# Shaping a minibinder for a Burkholderiaceae peptidase A2 protein

The target was a peptidase A2 domain-containing protein from Burkholderiaceae, possibly represented here by just one domain. Its binding site consisted of an exposed strand edge, a neighbouring helix and the adjoining loops.

Target sequence: MTGTLAAMLLTACGKTDEPVAIVPIQDSQTPIFMSVEAGARTYRMVFDTGASYTVIDSRTATRDLRPMSDAALSAWTRFGEPLGKSVSLLEGSATIRYYESPALRYGQWAVASRGIAPAIDLPLLTQWSMDLGARVDGAVGAATLSTLNWVLNRRDRRLEGYRFSSKMFRAESTGMTCVPMLTLPEGTPAISIEIDGHPAVMTIDTGYIGNTSGGLSVGDIATLRYLSALAGEMTIDKPGADRDAKGKPVVVVKTKPVSLASLSMDGLVFQQTGVASARLGLGFLYKFEKIALNFDRHRFCFSALAQTAPDALPTP

Starting 64-residue minibinder: MKITIEDLQKLAKQYPNIRLVEKDDYQELIFFKNGKEALKVIIYNPDENSELIHHLIAYFAQSL

Here is the predicted structure of the unmutated complex.
């Protein structure tokens, strides 16, 4: 106890190199939650690299915030962030409405300035609120998350956000294998993996929850032909299979062998989804002992594979 | 139309690059390309999933 406390005090000396955000993680079936300060309120928000922007749930916004007038929105459009009218979801799209927002903060990290918050009716947040038994108020998206570099550490069970100038981030990511991290047109991060020698670009989606490595796009014929070329195994309608929005059993695909730089894996397991882009979720990210998201230099870095299954994090 | 187990048996006999392996609760439909296993499809309830199964069979039948 004394040695552990002394080590924590030494590493916790407040420096500009220290993490400005520490976010706990649990398992691949649990969203990564942040307690975000919104004025006098605290919002439960999901750490979601798969979302383009930070958004508030419509029910939370209607309860707590004042809607923006058309005149006020026009002023923001000309002098603020670009304003979208809809956002893509796993189940389709949703209309965006805009509200006046207090500054959003997470500890010492300024998540968003006072001003404007997009609000949407997100069925997934509603589902998680019901499953959790507590409200999920929104998502912190890639436009916000990409202002820091992040280290995901399975052993310590946390994400650590670092300023781009942090020497500690560079030290924490030293010795990792890195690949280019692309920025997709919608602002989300992605990597190229090789499946049977063929490149596949996939979104890094911390908001994709589940035991599989991620989700693949809708099963139309063109998508299915692509999956059939890269798949080594498909499972159709196994008892207990997840169901899509139409109540049909979700197809599970195990790919042919995968490589990521010098790392080789037997295959990755995906579920078919309604989203157009392929996604690597928590089930993929938690395969590694440590991940670094270097948004400053556009690199995805990883350590050795973990010894335990992705849906079970090690006990501290 | 719906695909029965008999339909799968007939298709496997018709195409040399398709093999059916029957198990207690499911079927394995194994597709070969150039003599090597290219895809294994584990199917529960083939009659409820006929459209997908037809697309897979058509795709691999064209690859002979």
């Amino acid at each position: 106890m004394t040695g552990t406390l002394a080590a924590m005090l030494l590493t916790a000396c407040g420096k500009t190199d220290e993490p400005v955000a520490i976010v706990p993680i649990q398992d691949s079936q649990t969203p990564i939650f942040m307690s975000v300060e919104a004025g006098a309120r605290t919002y439960r928000m999901v750490f979601d690299t798969g979302a383009s922007y930070t958004v508030i749930d419509s029910r939370t916004a209607t309860r707590d915030l004042r809607p923006m007038s058309d005149a006020a929105l026009s002023a923001w459009t000309r002098f603020g962030e670009p304003l979208g009218k809809s956002v893509s979801l796993l189940e389709g799209s949703a209309t965006i409405r805009y509200y006046e927002s207090p500054a959003l903060r997470y500890g010492q990290w300024a998540v968003a300035s006072r001003g404007i918050a997009p609000a949407i009716d997100l069925p997934l947040l509603t589902q998680w609120s019901m499953d959790l038994g507590a409200r999920v108020d929104g998502a912190v998206g890639a436009a916000t998350l990409s202002t820091l570099n992040w280290v995901l550490n399975r052993r310590d069970r946390r994400l650590e956000g670092y300023r781009f100038s942090s020497k500690m981030f560079r030290a924490e990511s030293t010795g990792m294998t890195c690949v280019p991290m692309l920025t997709l047109p919608e602002g989300t991060p992605a990597i190229s993996i090789e499946i049977d020698g063929h490149p596949a670009v996939m979104t890094i989606d911390t908001g994709y929850i589940g035991n599989t490595s991620g989700g693949l796009s809708v099963g139309d014929i063109a998508t299915l032909r692509y999956l059939s070329a890269l798949a080594g195994e498909m499972t159709i309608d196994k008892p207990g299979a997840d169901r899509d929005a139409k109540g049909k059993p979700v197809v599970v695909v195990k790919t042919k062998p995968v490589s990521l730089a010098s790392l080789s894996m037997d295959g990755l397991v995906f579920q078919q989804t309604g989203v157009a882009s392929a996604r690597l979720g928590l089930g993929f990210l938690y395969k590694f002992e440590k991940i670094a998201l270097n948004f400053d230099r556009h690199r995805f870095c990883f350590s050795a594979l973990a010894q335990t299954a992705p849906d079970a994090l090690p006990t501290p | 139309m719906k695909i029965t187990i008999e339909d799968l048996q007939k298709l496997a006999k018709q195409y040399p690059n398709i093999r059916l392996v029957e198990k207690d609760d499911y079927q394995e439909l194994i597709f070969f390309k150039n003599g090597k296993e290219a895809l294994k499809v584990i199917i529960y309830n083939p009659d409820e999933n006929s459209e997908l199964i037809h697309h897979l069979i058509a795709y691999f039948a064209q690859s002979l």

All structures and binding effects described here were predicted by computation, not measured.

The binder's third strand paired with target residues Gly232 to Ile236 through backbone hydrogen bonds from Lys40, Ile42 and Tyr44. Its second helix covered the target's hydrophobic Ile221, Leu224, Met234 and Ile236. Each mutant was built on and compared with the best design so far, called the reference. All swaps were in the binder.

1. Lys40 to Ile with Tyr59 to Asp was predicted to impair binding severely. Lys40 had bonded to the backbone of target Gly232 and Met234, while Tyr59 had rested against target Arg225 and Ser228. The mutant could not be placed reliably, so its new contacts were unknown.

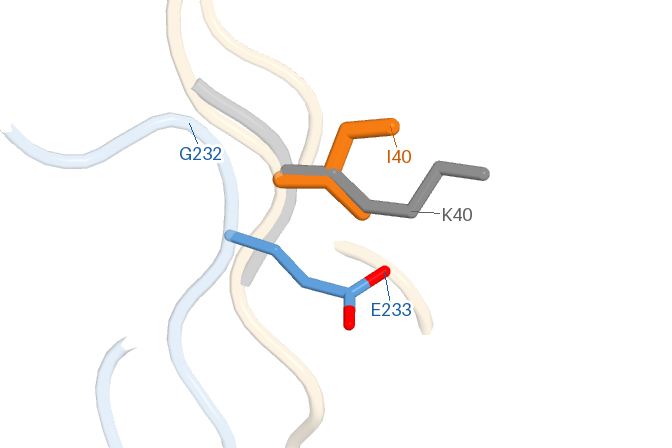
Lys40 to Ile overlaid on the reference pose, with the old side chain gray, the new one orange and target Gly232 and Glu233 blue. Only one of the repeated predictions is pictured each time, with dashes for its possible hydrogen bonds; a bond that most other predictions lack is treated as absent in the text.

2. With Leu39 to Val, Tyr44 to Leu and Asn45 to Gly, the modelled interface deteriorated sharply, leaving no dependable pose. Leu39 had lain along the target strand, Tyr44 had covered target Asp237 to Pro239, and Asn45 had hydrogen-bonded to Asp237. Smaller side chains may have loosened both ends of the pairing.

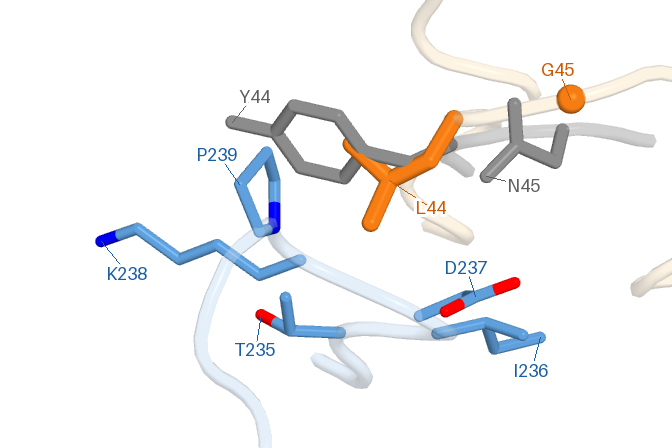
Tyr44 to Leu and Asn45 to Gly on the reference pose, beside target Thr235 to Pro239.

3. Swapping Ile42 to Gly and Tyr44 to Leu greatly impaired predicted binding. Ile42 had touched target Glu233 and Thr235 from the middle of the paired strand. Glycine removes that side chain and makes strands more flexible, which may help explain why no convincing complex emerged.

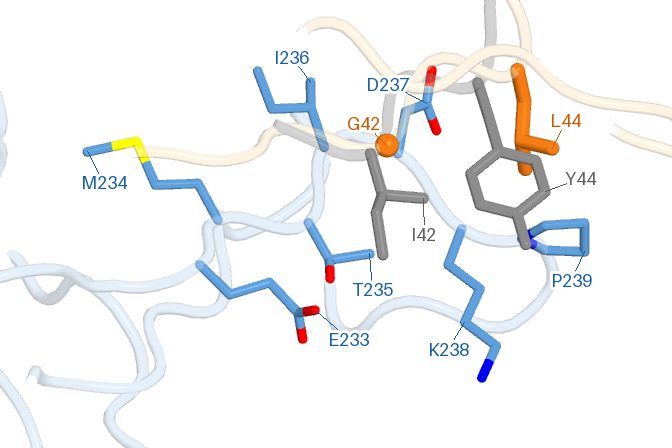
Ile42 to Gly and Tyr44 to Leu on the reference pose, along target Glu233 to Pro239.

4. Leu39 to Met with Tyr59 to Val was predicted to improve binding, and this mutant became the reference. Met39 kept leucine's contacts with target Ala231 to Met234. Val59 retained target Arg225 but traded Ser228 for Ile221 and Leu224. That more hydrophobic setting plausibly suited valine, although neither swap was tested alone.

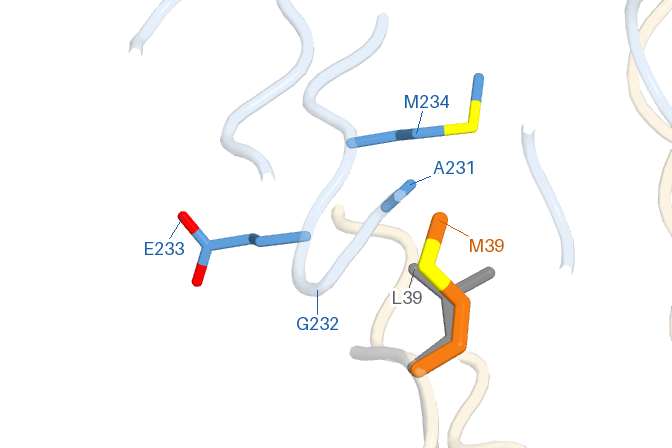
Leu39 to Met beside target Ala231 to Met234.

5. After Ile42 to Val, Tyr44 to Gly and Glu48 to Arg, the modelled interface deteriorated badly. Glu48 had only grazed target Asp237, and a positive charge there might seem attractive, yet no reliable pose remained. Losing the Tyr44 ring from the target loop may have outweighed any attraction.

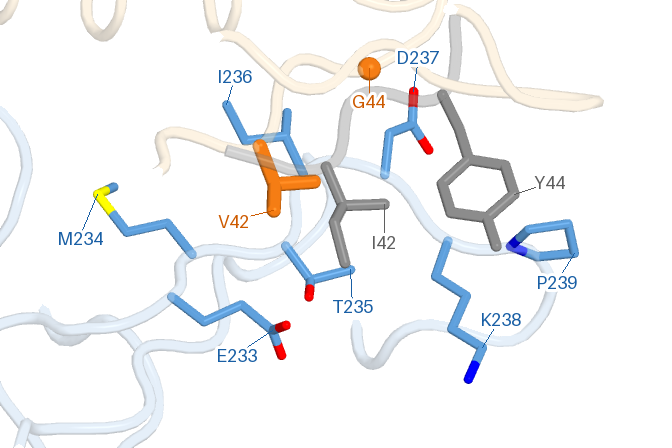
Ile42 to Val and Tyr44 to Gly on the reference pose, facing target Glu233 to Pro239.

6. Tyr44 to Leu, Glu48 to Lys and Ser63 to Asn together impaired predicted binding severely, with no trustworthy placement. Glu48 and Ser63 had scarcely reached target Asp237 and Ser228, respectively, making the closely packed Tyr44 the likelier loss.

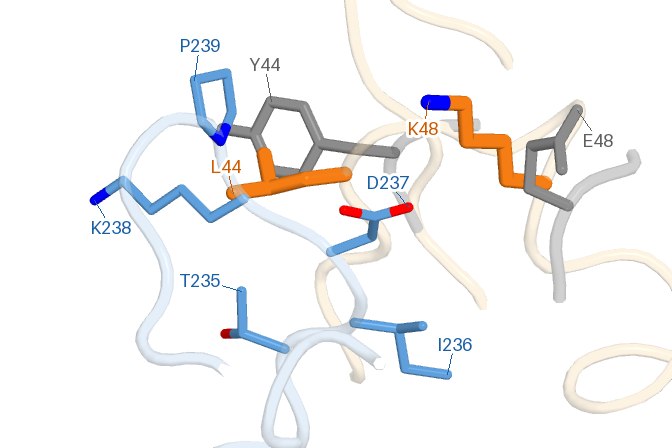
Tyr44 to Leu and Glu48 to Lys on the reference pose, near target Thr235 to Pro239.

7. Lys40 to Asn came with Leu56 to Tyr, and the modelled interface deteriorated greatly. Leu56 had nestled against target Leu224 and Met234, where a bulky ring with a polar tip may not have fitted. Without a credible pose, and with Lys40 also changed, crowding remained a guess.

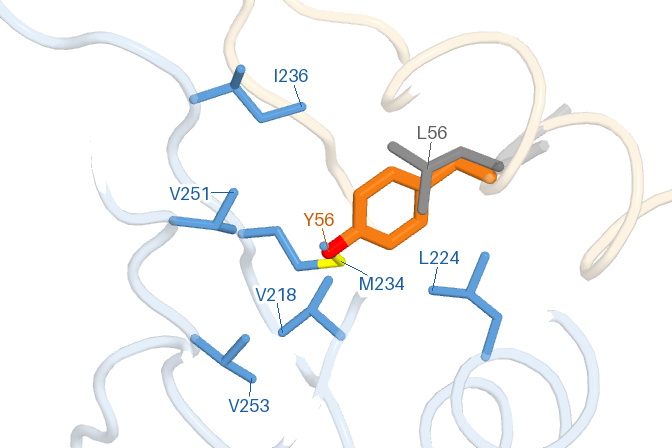
Leu56 to Tyr on the reference pose, among target Val218, Leu224, Met234, Ile236, Val251 and Val253.

8. The mutant carrying Lys40 to Phe and Leu64 to Ile had heavily impaired predicted binding and no clear position on the target. Leu64 had merely brushed target Ser228, so suspicion fell on position 40. Lysine's backbone bonds did not explain the result, since phenylalanine can make them too.

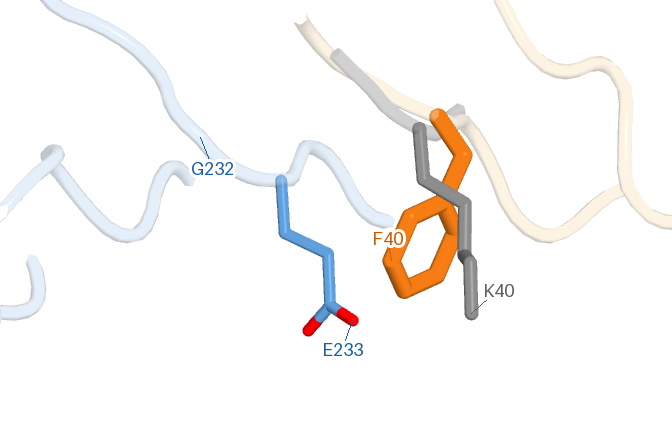
Lys40 to Phe on the reference pose, next to target Gly232 and Glu233.

9. Ile42 to Leu, Tyr44 to Leu and Leu52 to Phe made the modelled interface deteriorate drastically. The new contacts could not be established. Leucine favors strands less than isoleucine and lacks tyrosine's flat ring, while phenylalanine may have been too large where Leu52 had met target Ile236.

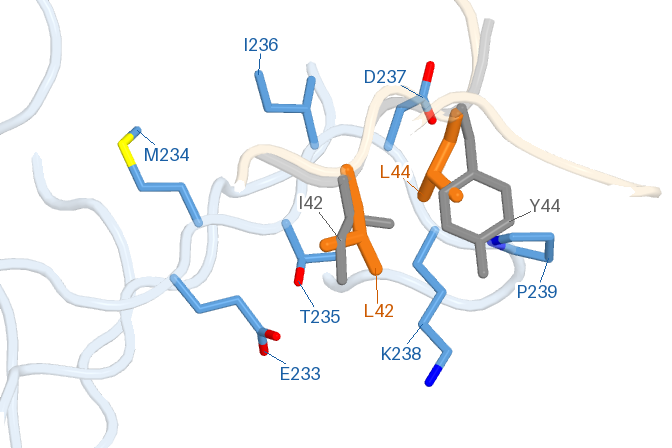
Ile42 to Leu and Tyr44 to Leu on the reference pose, opposite target Glu233 to Pro239.

10. Combining Tyr44 to His, Val59 to Leu and Phe60 to Ser was predicted to impair binding greatly. His44 and Leu59 kept their predecessors' contacts. Phe60, however, had pressed against target Leu224 and Ser228, whereas serine only skimmed Ser228. Lost hydrophobic cover on the target helix was the simplest interpretation.

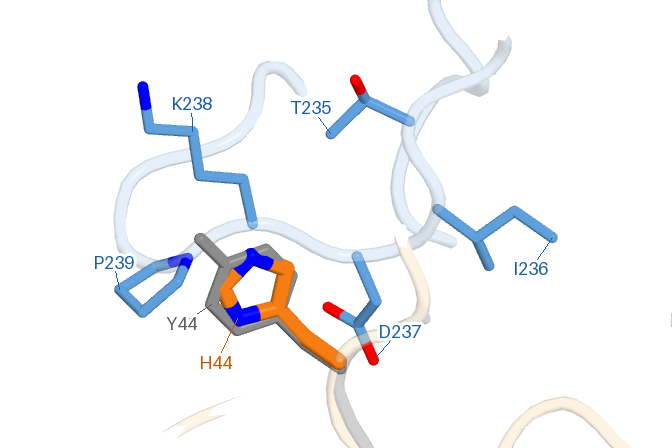
Tyr44 to His beside target Thr235 to Pro239.

11. With Leu52 to Val and Phe60 to Lys, the modelled interface deteriorated. Val52 still touched target Ile236, and Lys60 hydrogen-bonded to the backbone of target Ser228, a residue that binder Met39 now also reached. But binder positions 56 and 60 both lost target Leu224, suggesting that the new polar bond could not replace hydrophobic packing.

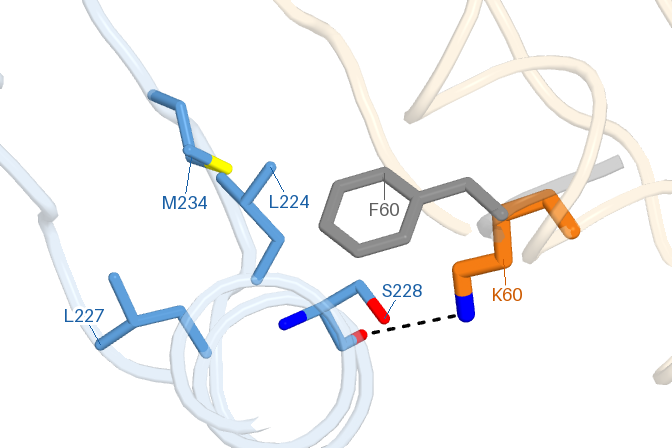
Phe60 to Lys with target Leu224, Leu227, Ser228 and Met234.

12. Lys40 to Ser, Val41 to Glu and Leu52 to Ile were predicted to impair binding severely. Val41 had sat against target Met234 and Ile236, where burying a charge would probably be costly. The mutant had no dependable pose, and the other swaps may have contributed.

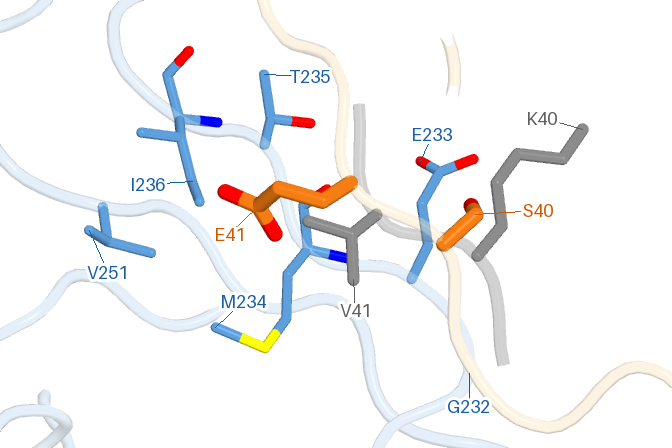
Lys40 to Ser and Val41 to Glu on the reference pose, with target Gly232 to Ile236 and Val251.

13. Following Met39 to Glu and Lys40 to Val, the modelled interface deteriorated steeply, and the binder's placement became uncertain. Met39 had lain against target Ala231 to Met234, a stretch that includes acidic Glu233. Adding a negative charge nearby while removing a positive one may have caused repulsion.

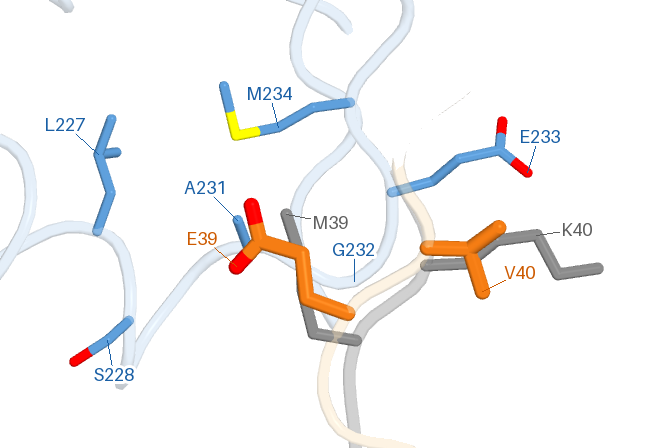
Met39 to Glu and Lys40 to Val on the reference pose, near target Leu227, Ser228 and Ala231 to Met234.

14. Ile43 to Asp, Leu56 to Met and Phe60 to Asn strongly impaired predicted binding, yielding no reliable complex. Ile43 had hardly touched target Ile236, but Leu56 and Phe60 had both covered target Leu224. A polar residue at 60 may again have exposed that patch, and aspartate may have unsettled the binder's strand.

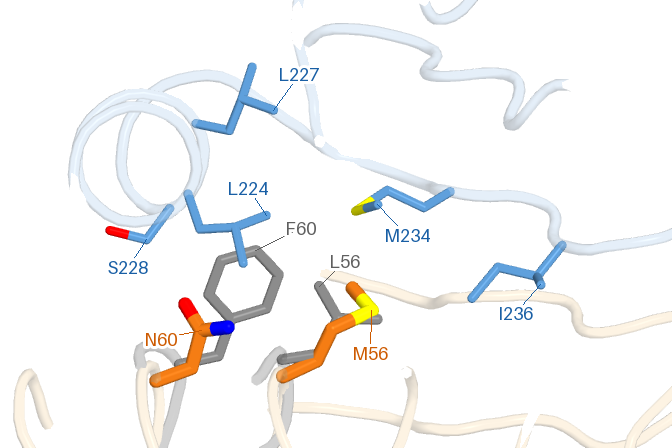
Leu56 to Met and Phe60 to Asn on the reference pose, facing target Leu224, Leu227, Ser228, Met234 and Ile236.

15. Ile42 to Met with Ser63 to Ala left predicted binding about the same, so neither was kept. Met42 preserved the backbone bonds and contact with target Glu233 but lost Thr235, which binder Tyr44 picked up. Ala63, like serine, only grazed target Ser228. Binder His55 gained a hydrogen bond to the backbone of target Gly219, and binder Phe60 reached target Leu227, without clear net benefit.

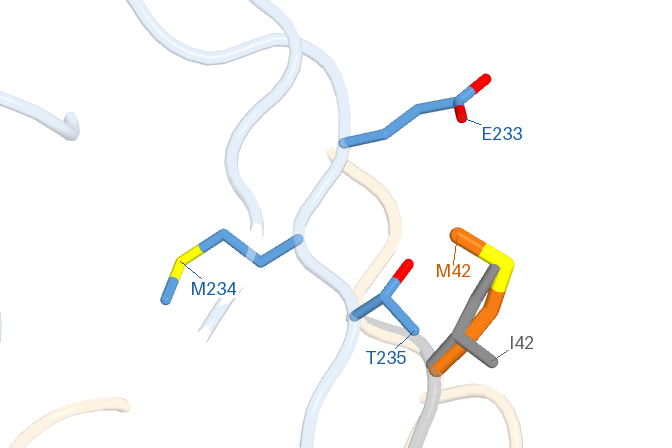
Ile42 to Met beside target Glu233, Met234 and Thr235.

16. With Ala38 to Asn, His55 to Asp and Leu56 to Ile, the modelled interface improved, making this mutant the reference. Ala38 had only brushed target Ala231, Gly232 and Lys256, whereas the longer, polar Asn38 hydrogen-bonded to Lys256. Asp55 stayed against target Ile221, Ile56 retained target Leu224 and Met234, and binder Phe60 gained target Leu227. The new bond plausibly helped, but its share could not be separated from the other changes.

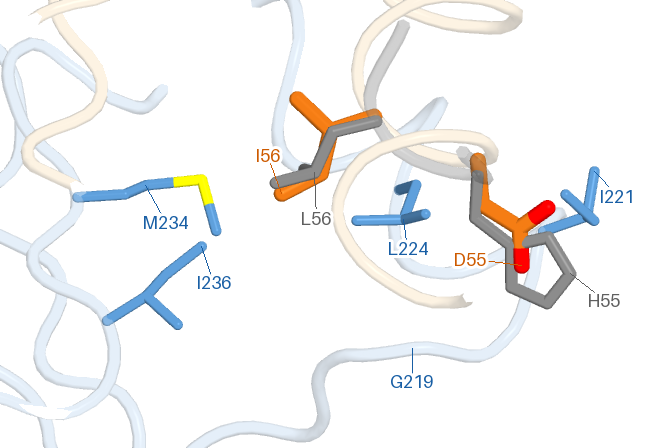
His55 to Asp and Leu56 to Ile with target Gly219, Ile221, Leu224, Met234 and Ile236.

Mutant 16 was the best design overall. It carried Met39 and Val59 from mutant 4 alongside Asn38, Asp55 and Ile56, and its confidently modelled interface improved on the start.

Final sequence: MKITIEDLQKLAKQYPNIRLVEKDDYQELIFFKNGKENMKVIIYNPDENSELIHDIIAVFAQSL

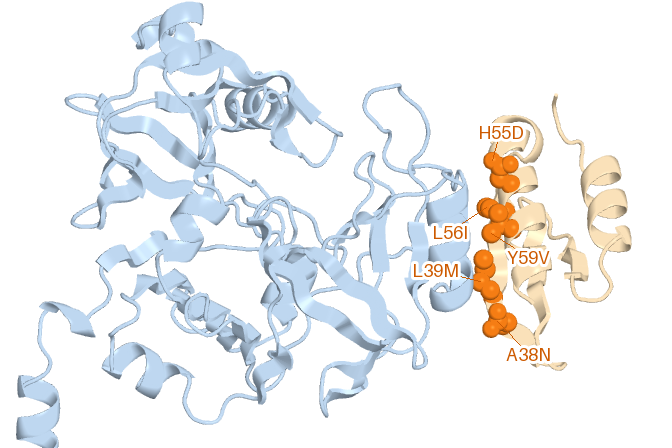
The final complex, with the target pale blue, the binder pale orange and side chains that differ from the start as orange spheres.

Against this target, the predictions favored a binder strand paired through the backbone at positions 40, 42 and 44. Its preferred side chains were hydrophobic at 39, 41 and 42, with lysine at 40 and tyrosine at 44 against the target loop. Asparagines supplied hydrogen bonds at the edges, from 38 to target Lys256 and from 45 and 49 to target Asp237.

On the binder helix, the predictions favored aliphatic residues at 52, 56 and 59 and phenylalanine at 60, together covering target Ile221, Leu224, Leu227, Met234 and Ile236. Aspartate was accommodated at 55. They disfavored mutants that replaced Lys40 or Tyr44, put glycine or acids in the paired strand, added rings at 52 or 56, or made 60 polar. Because swaps always came in groups, each of these preferences remained an inference.